The target is a bacterial response regulator receiver domain-containing protein: MASVLVVDDEFGITEVLDALLTDAGHHVRRAINGRQALELVHEQRPDLILLDMMMPIMDGPTTLKAIRSDPQSASTPVILMSSLPPDKVVKMVDQAFESILTKPFRAKDAIEAINTALTGSA

The starting nanobody, numbered sequentially rather than by an antibody scheme: EVQLVESGGGLVQPGGSLTLSCAASGFTVSDAISAWYRQAPGKKRELVAGIWLDGITVYMDSVKGRFTISRDNAKNSVYLQMNSLRAEDTAVYYCAATSWENTSGTYWGQGTLVTVSS

Predicted starting complex, target first:
Amino acid sequence: MASVLVVDDEFGITEVLDALLTDAGHHVRRAINGRQALELVHEQRPDLILLDMMMPIMDGPTTLKAIRSDPQSASTPVILMSSLPPDKVVKMVDQAFESILTKPFRAKDAIEAINTALTGSA
Amino acid sequence: EVQLVESGGGLVQPGGSLTLSCAASGFTVSDAISAWYRQAPGKKRELVAGIWLDGITVYMDSVKGRFTISRDNAKNSVYLQMNSLRAEDTAVYYCAATSWENTSGTYWGQGTLVTVSS
């Protein structure tokens, strides 16, 4: 069980993903852009962030940079979500992340990625 | 262009059953996340059930055990089987899908009315 923040501007995906993760026993908060995500992180640091790359107002790469720049959240695991191939995604960010979920992704792949990220580098 | 067309709504007595259908065009339902939402008068739209690409399903608590979401890939359609209907299930039901084949986004049908009344 973990506190998960889902950041994606598509209400449909965030609501269905929320339900999936809640059924898996996690506590889920949702944000529709990077600015809202940072506000929620400052309120209470999540155990894990699922971060969409392409969002209005504040996109994924900018949000990840901000997360890593704040000592309170600098080590928080981040899984990126994108419709772009992983080799393009890695060129878009300079900061550490756990993995990439390529859209469209399966529910089982999302759960596995989350479980792996939460177990960390054990 | 993406289109979602709901059908199967109507008037049904409490305890009855109804099957909603959603015919999709412009994308492949097996490559999308599909869902049913509902909105009763004066209430916020709420997720009823969802089905993921790999067939994993989720349900809101109040419909668990009564409603079943399913998908027919050959007909490119999504279904909601509603059993043991209650007055509280009265709402306009919307089919929704998130697809990445075209412009990324969530697409909505126009809705089908379900009325549960004596």
């Amino acid at each position: 069980m973990a506190s998960v923040l889902v950041v994606d501007d598509e209400f449909g995906i965030t609501e269905v993903l929320d339900a999936l993760l809640t059924d898996a026993g996690h506590h889920v908060r949702r944000a529709i852009n990077g600015r809202q995500a940072l506000e929620l992180v400052h309120e209470q640091r999540p155990d894990l962030i699922l971060l969409d790359m392409m969002m209005p107002i504040m996109d994924g790469p900018t949000t990840l940079k901000a997360i890593r720049s704040d000592p309170q959240s600098a080590s928080t695991p981040v899984i990126l979500m994108s419709s772009l191939p992983p080799d393009k995604v890695v060129k878009m960010v300079d900061q550490a992340f756990e993995s990439i979920l390529t859209k469209p992704f399966r529910a089982k792949d999302a759960i596995e990625a989350i479980n792996t990220a939460l177990t960390g580098s054990a | 262009e993406v289109q979602l067309v709901e059908s199967g709504g109507g008037l049904v007595q409490p305890g009855g059953s109804l099957t909603l259908s959603c015919a999709a065009s412009g994308f492949t339902v097996s490559d999308a996340i599909s869902a049913w939402y509902r909105q009763a008068p004066g209430k916020k739209r709420e997720l009823v059930a969802g089905i993921w690409l790999d067939g994993i399903t989720v349900y809101m608590d109040s419909v668990k055990g009564r409603f079943t979401i399913s998908r027919d890939n050959a007909k490119n359609s999504v279904y909601l089987q509603m059993n043991s209907l209650r007055a509280e299930d009265t709402a306009v039901y919307y089919c929704a899908a998130t697809s990445w084949e075209n412009t990324s986004g969530t697409y909505w049908g126009q809705g089908t009315l379900v009325t549960v009344s004596s």

Every structure and every change in binding described here is a computed prediction, not a measurement.

What happens when the binder's tryptophan 52 is mutated to phenylalanine? In CDR2, Trp52 lies against the target's Val16, Leu17, Leu20, Phe105, Arg106 and Ala107, and hydrogen bonds to the Phe105 backbone. By the model, this candidate is more likely to bind, and it becomes the reference on which mutations are built and judged. Phe52 loses the hydrogen bond but keeps Val16, Leu20 and Ala107, a hydrophobic patch that may fit the smaller ring more comfortably.

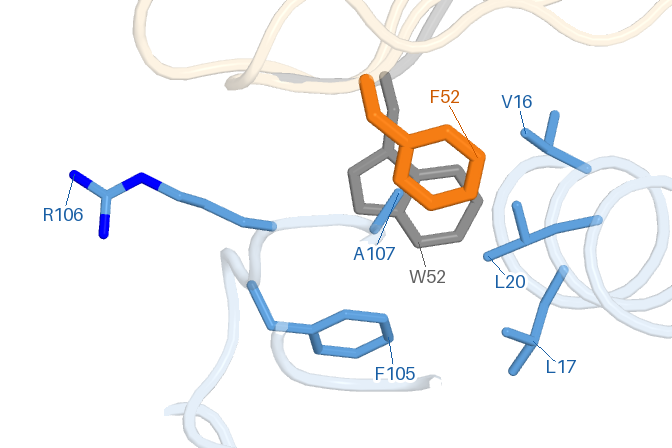
Tryptophan 52 (gray) to phenylalanine (orange), with target residues including Val16, Leu20 and Ala107 in blue. Only one of the repeated predictions is pictured each time, with dashes for its possible hydrogen bonds; some don't hold up in repeat predictions, and the text doesn't count them.

What about leucine 53 to tryptophan with valine 58 to arginine? Both sit in CDR2, Leu53 against the target's Pro104 and Val58 against its Ala19 and Leu20. The model finds the pair far less likely to bind. No reliable pose emerges, though a charge on a nonpolar patch and added bulk at 53 are both plausible causes.

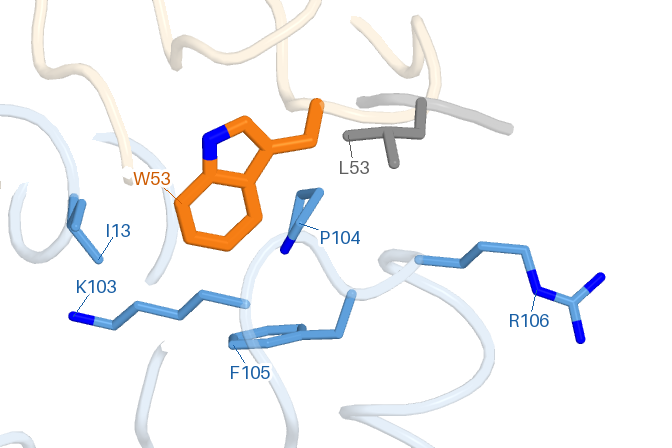
Leucine 53 to tryptophan, with the target's Pro104, Phe105 and Arg106.

How does leucine 53 to phenylalanine fare alone? It replaces the same contact with the target's Pro104. Binding is predicted to be less likely. The ring reaches both Pro104 and the neighbouring Phe105, so contacts alone do not explain the decline.

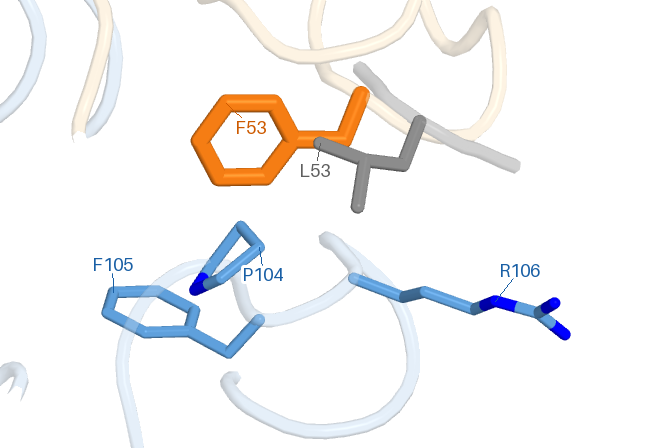
Leucine 53 to phenylalanine, beside the target's Pro104, Phe105 and Arg106.

What comes of phenylalanine 52 to tyrosine plus glycine 105 to glutamate? Phe52 covers the hydrophobic patch, while the backbone of Gly105, in CDR3, hydrogen bonds to the target's Glu10. This candidate is modelled as far less likely to bind. Tyr52 keeps the patch and adds the target's Phe105, but Glu105 only grazes Glu10. Repulsion between the acids or a poorly accommodated hydroxyl could be responsible.

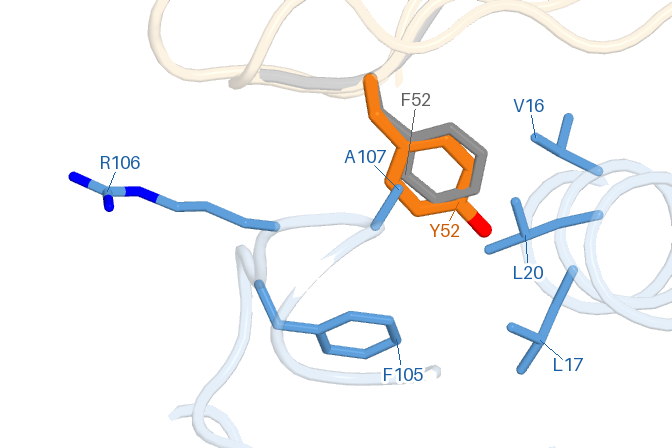
Phenylalanine 52 to tyrosine, among the target's Val16, Leu20, Phe105 and Ala107.

And threonine 98 to aspartate with tryptophan 100 to glutamate? In CDR3, Thr98 skims the target's Glu10, Gly12 and Ile13, and Trp100 rests on its Ser83 and Pro104. The predicted chance of binding hardly moves, so the reference stays. Asp98 meets Ile13 and Glu100 keeps Pro104, suggesting that the large ring is dispensable.

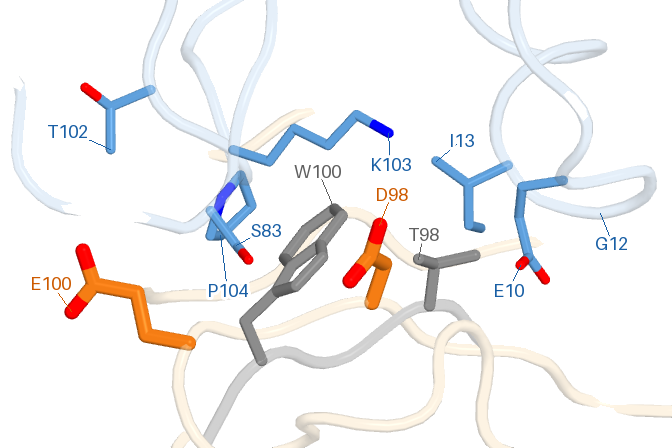
Threonine 98 to aspartate and tryptophan 100 to glutamate, near the target's Ile13, Ser83 and Pro104.

What does glycine 50 to tyrosine do? This CDR2 glycine has no lasting contact with the target. The mutation makes binding far less likely, by the model, and leaves no dependable pose. There may simply be no room for a large side chain here.

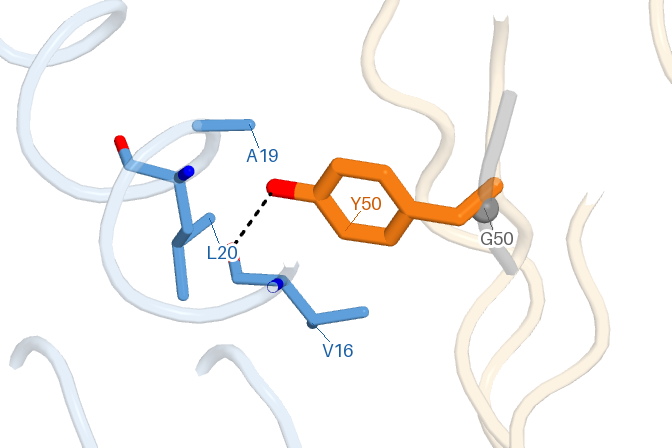
Glycine 50 to tyrosine, with the target's Val16, Ala19 and Leu20.

How about threonine 98 to valine and serine 104 to tyrosine? Thr98 touches the target only lightly, and Ser104, also in CDR3, makes no consistent contact. The model rates this candidate about as likely to bind as the reference, and it is set aside. Val98 settles on the target's Gly12 and Ile13, while Tyr104 meets its Glu10 and hydrogen bonds to its Lys103. Extra contacts need not bring a gain.

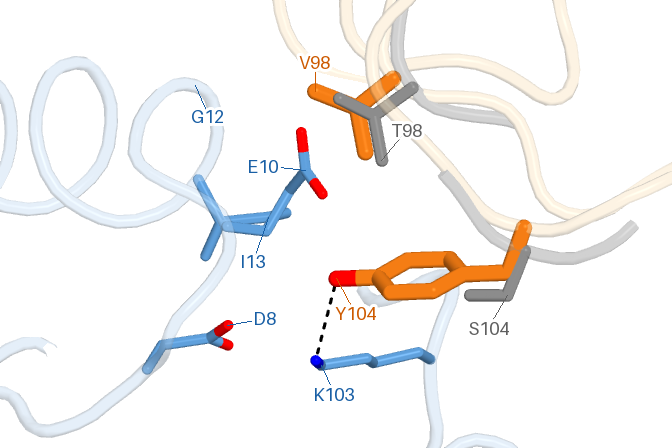
Threonine 98 to valine and serine 104 to tyrosine, with the target's Glu10, Gly12, Ile13 and Lys103.

What if aspartate 54 goes to arginine and valine 58 to isoleucine? Asp54, in CDR2, lies against the target's Arg106 and Ala107 and hydrogen bonds to the backbone of its Ala107 and Lys108. Val58 covers its Ala19 and Leu20. Predicted binding becomes far less likely, with no trustworthy pose. Aspartate suits the exposed backbone NH groups at the start of a helix, and arginine probably cannot stand in for it.

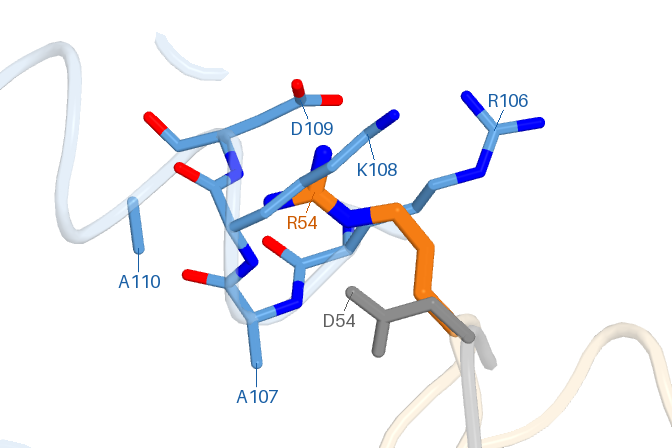
Aspartate 54 to arginine, overlaid on the reference pose by the target's Arg106, Ala107 and Lys108.

Where do serine 34 to methionine and tryptophan 100 to lysine lead? Ser34, in CDR1, has no stable target contact, and Trp100 leans on the target's Ser83 and Pro104. The candidate is more likely to bind, by the model, and becomes the reference. Met34 still makes no regular contact, and Lys100 keeps Pro104. In the binder's framework, Tyr37 gains the target's Gly12 but loses its hydrogen bond to the target's Glu15, which the Leu47 backbone now engages. The binder may sit a little differently, but neither mutation can be credited alone.

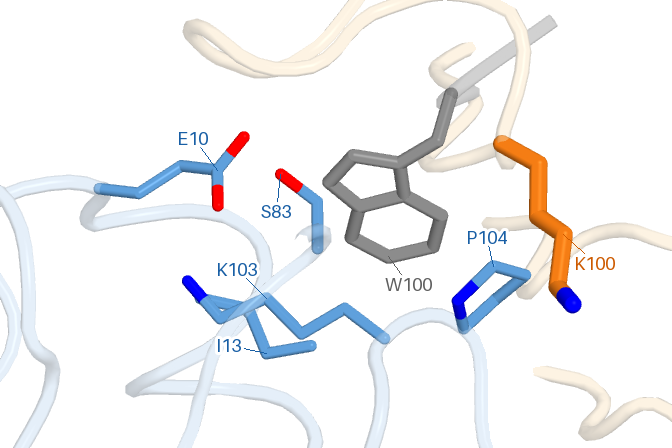
Tryptophan 100 to lysine, near the target's Ser83, Lys103 and Pro104.

What follows from aspartate 31 to tryptophan with valine 58 to isoleucine? Asp31, in CDR1, brushes the target's Pro104, and Val58 sits on its Ala19 and Leu20. The model considers this candidate less likely to bind. Both new residues keep the old contacts, and the hydrogen bond to the target's Glu15 returns from Leu47 to Tyr37, leaving no clear cause.

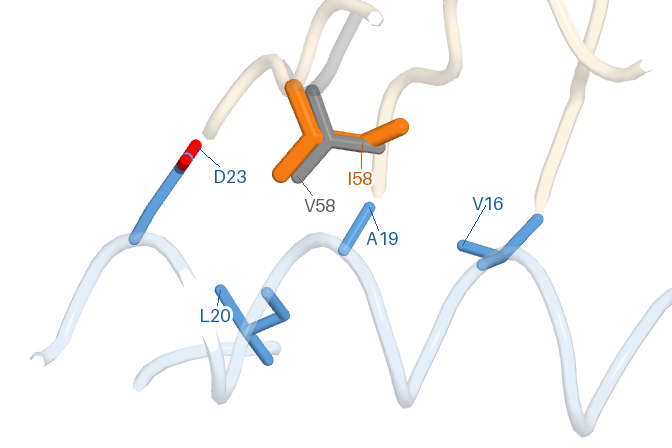
Valine 58 to isoleucine, facing the target's Val16, Ala19, Leu20 and Asp23.

What is the effect of threonine 103 to isoleucine? The backbone of this CDR3 residue hydrogen bonds to the target's Ser83. Binding is predicted to be about as likely as before, and the reference stands. Ile103 rests against Ser83 instead, perhaps an even trade.

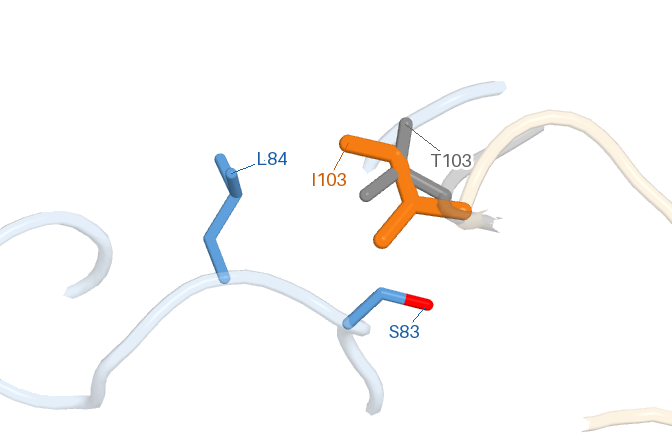
Threonine 103 to isoleucine, beside the target's Ser83 and Leu84.

How do threonine 98 to arginine and threonine 106 to isoleucine fare? Thr98 grazes the target's Glu10, Ile13 and Pro104, while Thr106, in CDR3, hydrogen bonds to Glu10 through backbone and side chain. The modelled likelihood of binding is essentially unchanged, and neither is kept. Arg98 forms a salt bridge with Glu10 but approaches the target's positive Lys103, and Ile106 trades its hydrogen bonds for contact with the target's Gly12. Gains and losses may cancel.

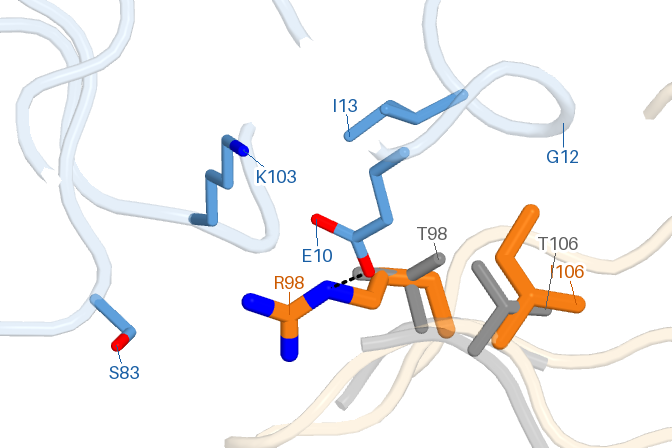
Threonine 98 to arginine and threonine 106 to isoleucine, with the target's Glu10, Gly12 and Lys103.

What about aspartate 54 to tryptophan? Asp54 holds the target backbone at Ala107 and Lys108. By the model, this candidate is far less likely to bind, and it cannot be placed with confidence. This lone mutation points to position 54 itself, probably through lost hydrogen bonds or added bulk.

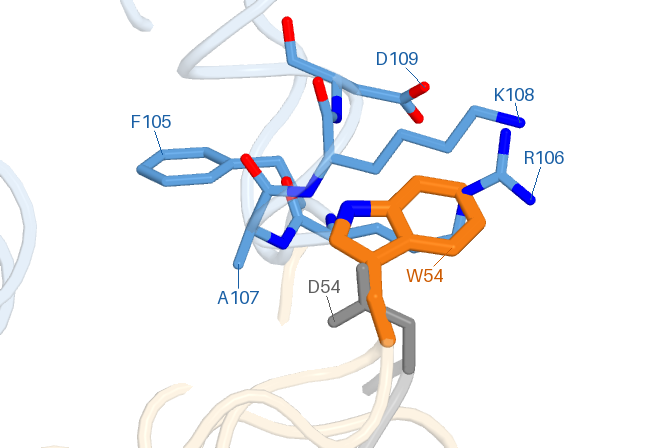
Aspartate 54 to tryptophan, overlaid on the reference pose by the target's Arg106, Ala107 and Lys108.

What happens with isoleucine 56 to valine and glycine 105 to alanine? Ile56, in CDR2, touches the target's Ala107, and Gly105 by now only just reaches its Glu10. The candidate comes out about equally likely to bind in the model and is not carried forward. Val56 keeps Ala107 and the Ala105 backbone hydrogen bonds to Glu10, so these small changes appear tolerated.

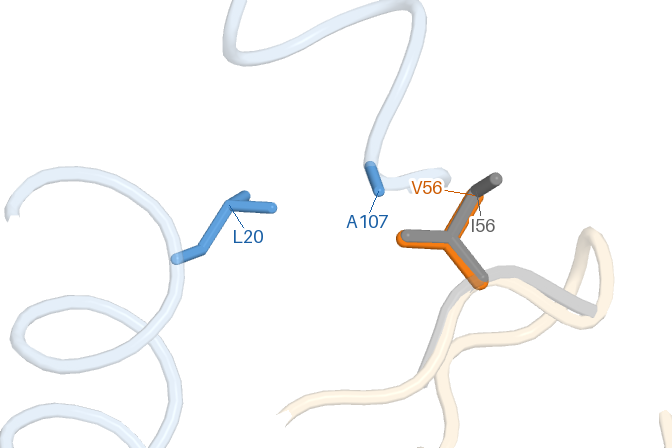
Isoleucine 56 to valine, with the target's Leu20 and Ala107.

And aspartate 54 to tyrosine? Again the residue replaced is the one bonded to the target's Ala107 and Lys108 backbone. Binding is far less likely, the model predicts, and no convincing pose appears. Tyrosine can accept a hydrogen bond, but its hydroxyl presumably sits too far out to replace the short carboxylate.

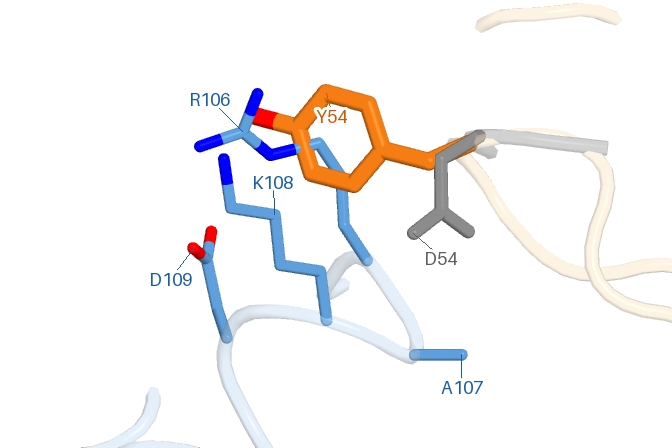
Aspartate 54 to tyrosine, overlaid on the reference pose by the target's Arg106, Ala107 and Lys108.

What comes of phenylalanine 52 to serine with valine 58 to tryptophan? Together the old residues cover the target's Val16, Ala19, Leu20, Phe105 and Ala107. The model judges the result far less likely to bind and gives no reliable pose. Serine may leave the hydrophobic patch uncovered, and tryptophan may crowd the helix.

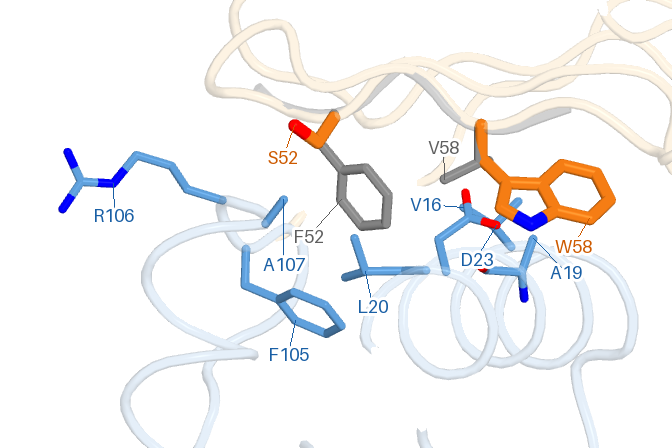
Phenylalanine 52 to serine and valine 58 to tryptophan, overlaid on the reference pose by the target's Val16, Ala19, Leu20 and Phe105.

How about threonine 98 to leucine with threonine 103 to serine? Thr98 makes only glancing contacts, and the Thr103 backbone bonds to the target's Ser83. This candidate is more likely to bind, by the model, and takes over as the reference. Leu98 lies against the target's Gly12 and Val16, while Ser103 scarcely meets Ser83. The binder's Tyr37 and Gly105 regain hydrogen bonds to the target's Glu15 and Glu10, respectively, though Tyr37 leaves Gly12. Leucine's nonpolar reach to Val16 may help, but its effect is not isolated.

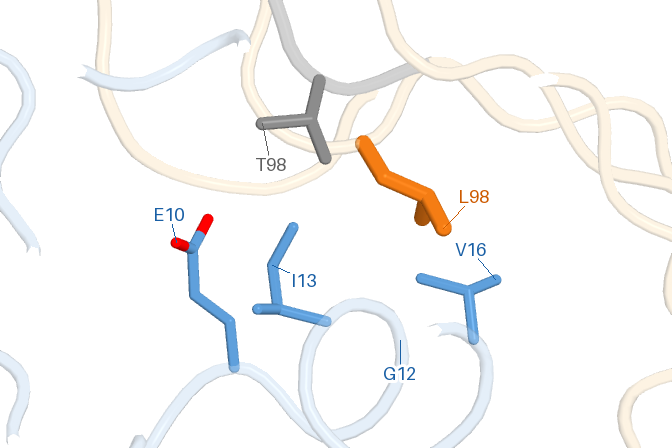
Threonine 98 to leucine, with the target's Glu10, Gly12, Ile13 and Val16.

What do lysine 100 to tryptophan and glutamate 101 to serine change? Both CDR3 residues merely brush the target's Pro104. Binding is predicted to be neither more nor less likely, and the reference holds. The replacements touch Pro104 just as lightly, suggesting that these positions are peripheral.

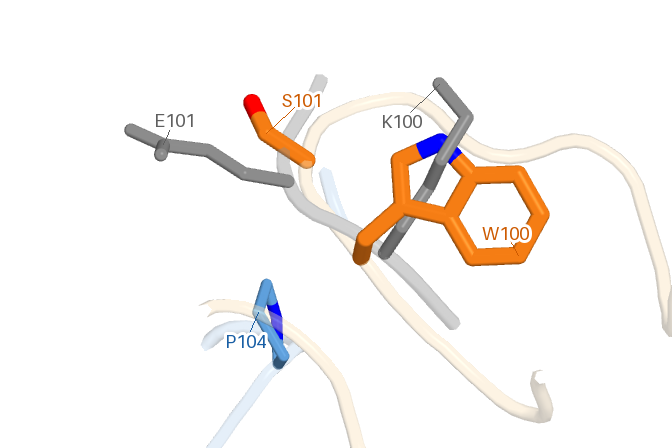
Lysine 100 to tryptophan and glutamate 101 to serine, near the target's Pro104.

The best design overall carries Met34, Phe52, Leu98, Lys100 and Ser103. By the model, it is far more likely to bind than the starting nanobody, and its interface is predicted with confidence.

Its sequence: EVQLVESGGGLVQPGGSLTLSCAASGFTVSDAIMAWYRQAPGKKRELVAGIFLDGITVYMDSVKGRFTISRDNAKNSVYLQMNSLRAEDTAVYYCAALSKENSSGTYWGQGTLVTVSS

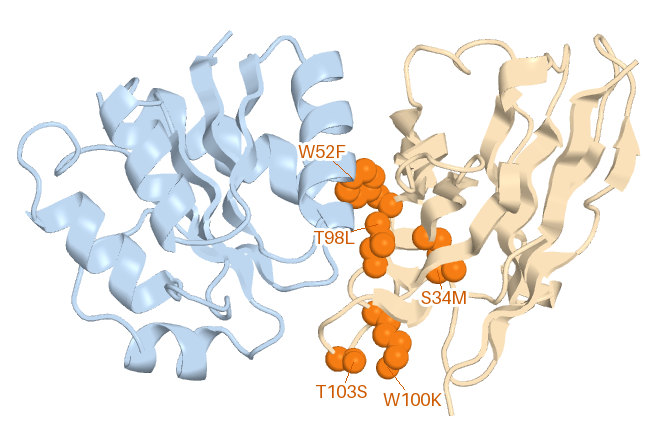
The whole final complex, with the target pale blue, the binder pale orange and the side chains that differ from the start as orange spheres.

Against this target, the predictions favor a binder built around CDR2, with moderately sized hydrophobic side chains. Phe52 covers the target's Val16, Leu20, Phe105 and Ala107, flanked by Leu53, Val58 and isoleucine or valine at 56. The binder's Ile33, Leu47 and Leu98 extend that nonpolar surface. Among polar residues, the short, acidic Asp54 has the strongest support, bonding to the target backbone at Ala107 and Lys108. The binder's Tyr37 and Lys64, neither of them varied, pair with the target's Glu15 and Asp23, and the backbone of a small residue at binder position 105 meets the target's Glu10.

The predictions tolerate considerable variety at binder positions 98, 100, 101, 103, 104 and 106. They disfavor large replacements for Asp54, a bulky residue at 50 and aromatics at 53. Larger side chains at 58, serine or tyrosine at 52 and glutamate at 105 also look best avoided, although each is seen only alongside another mutation.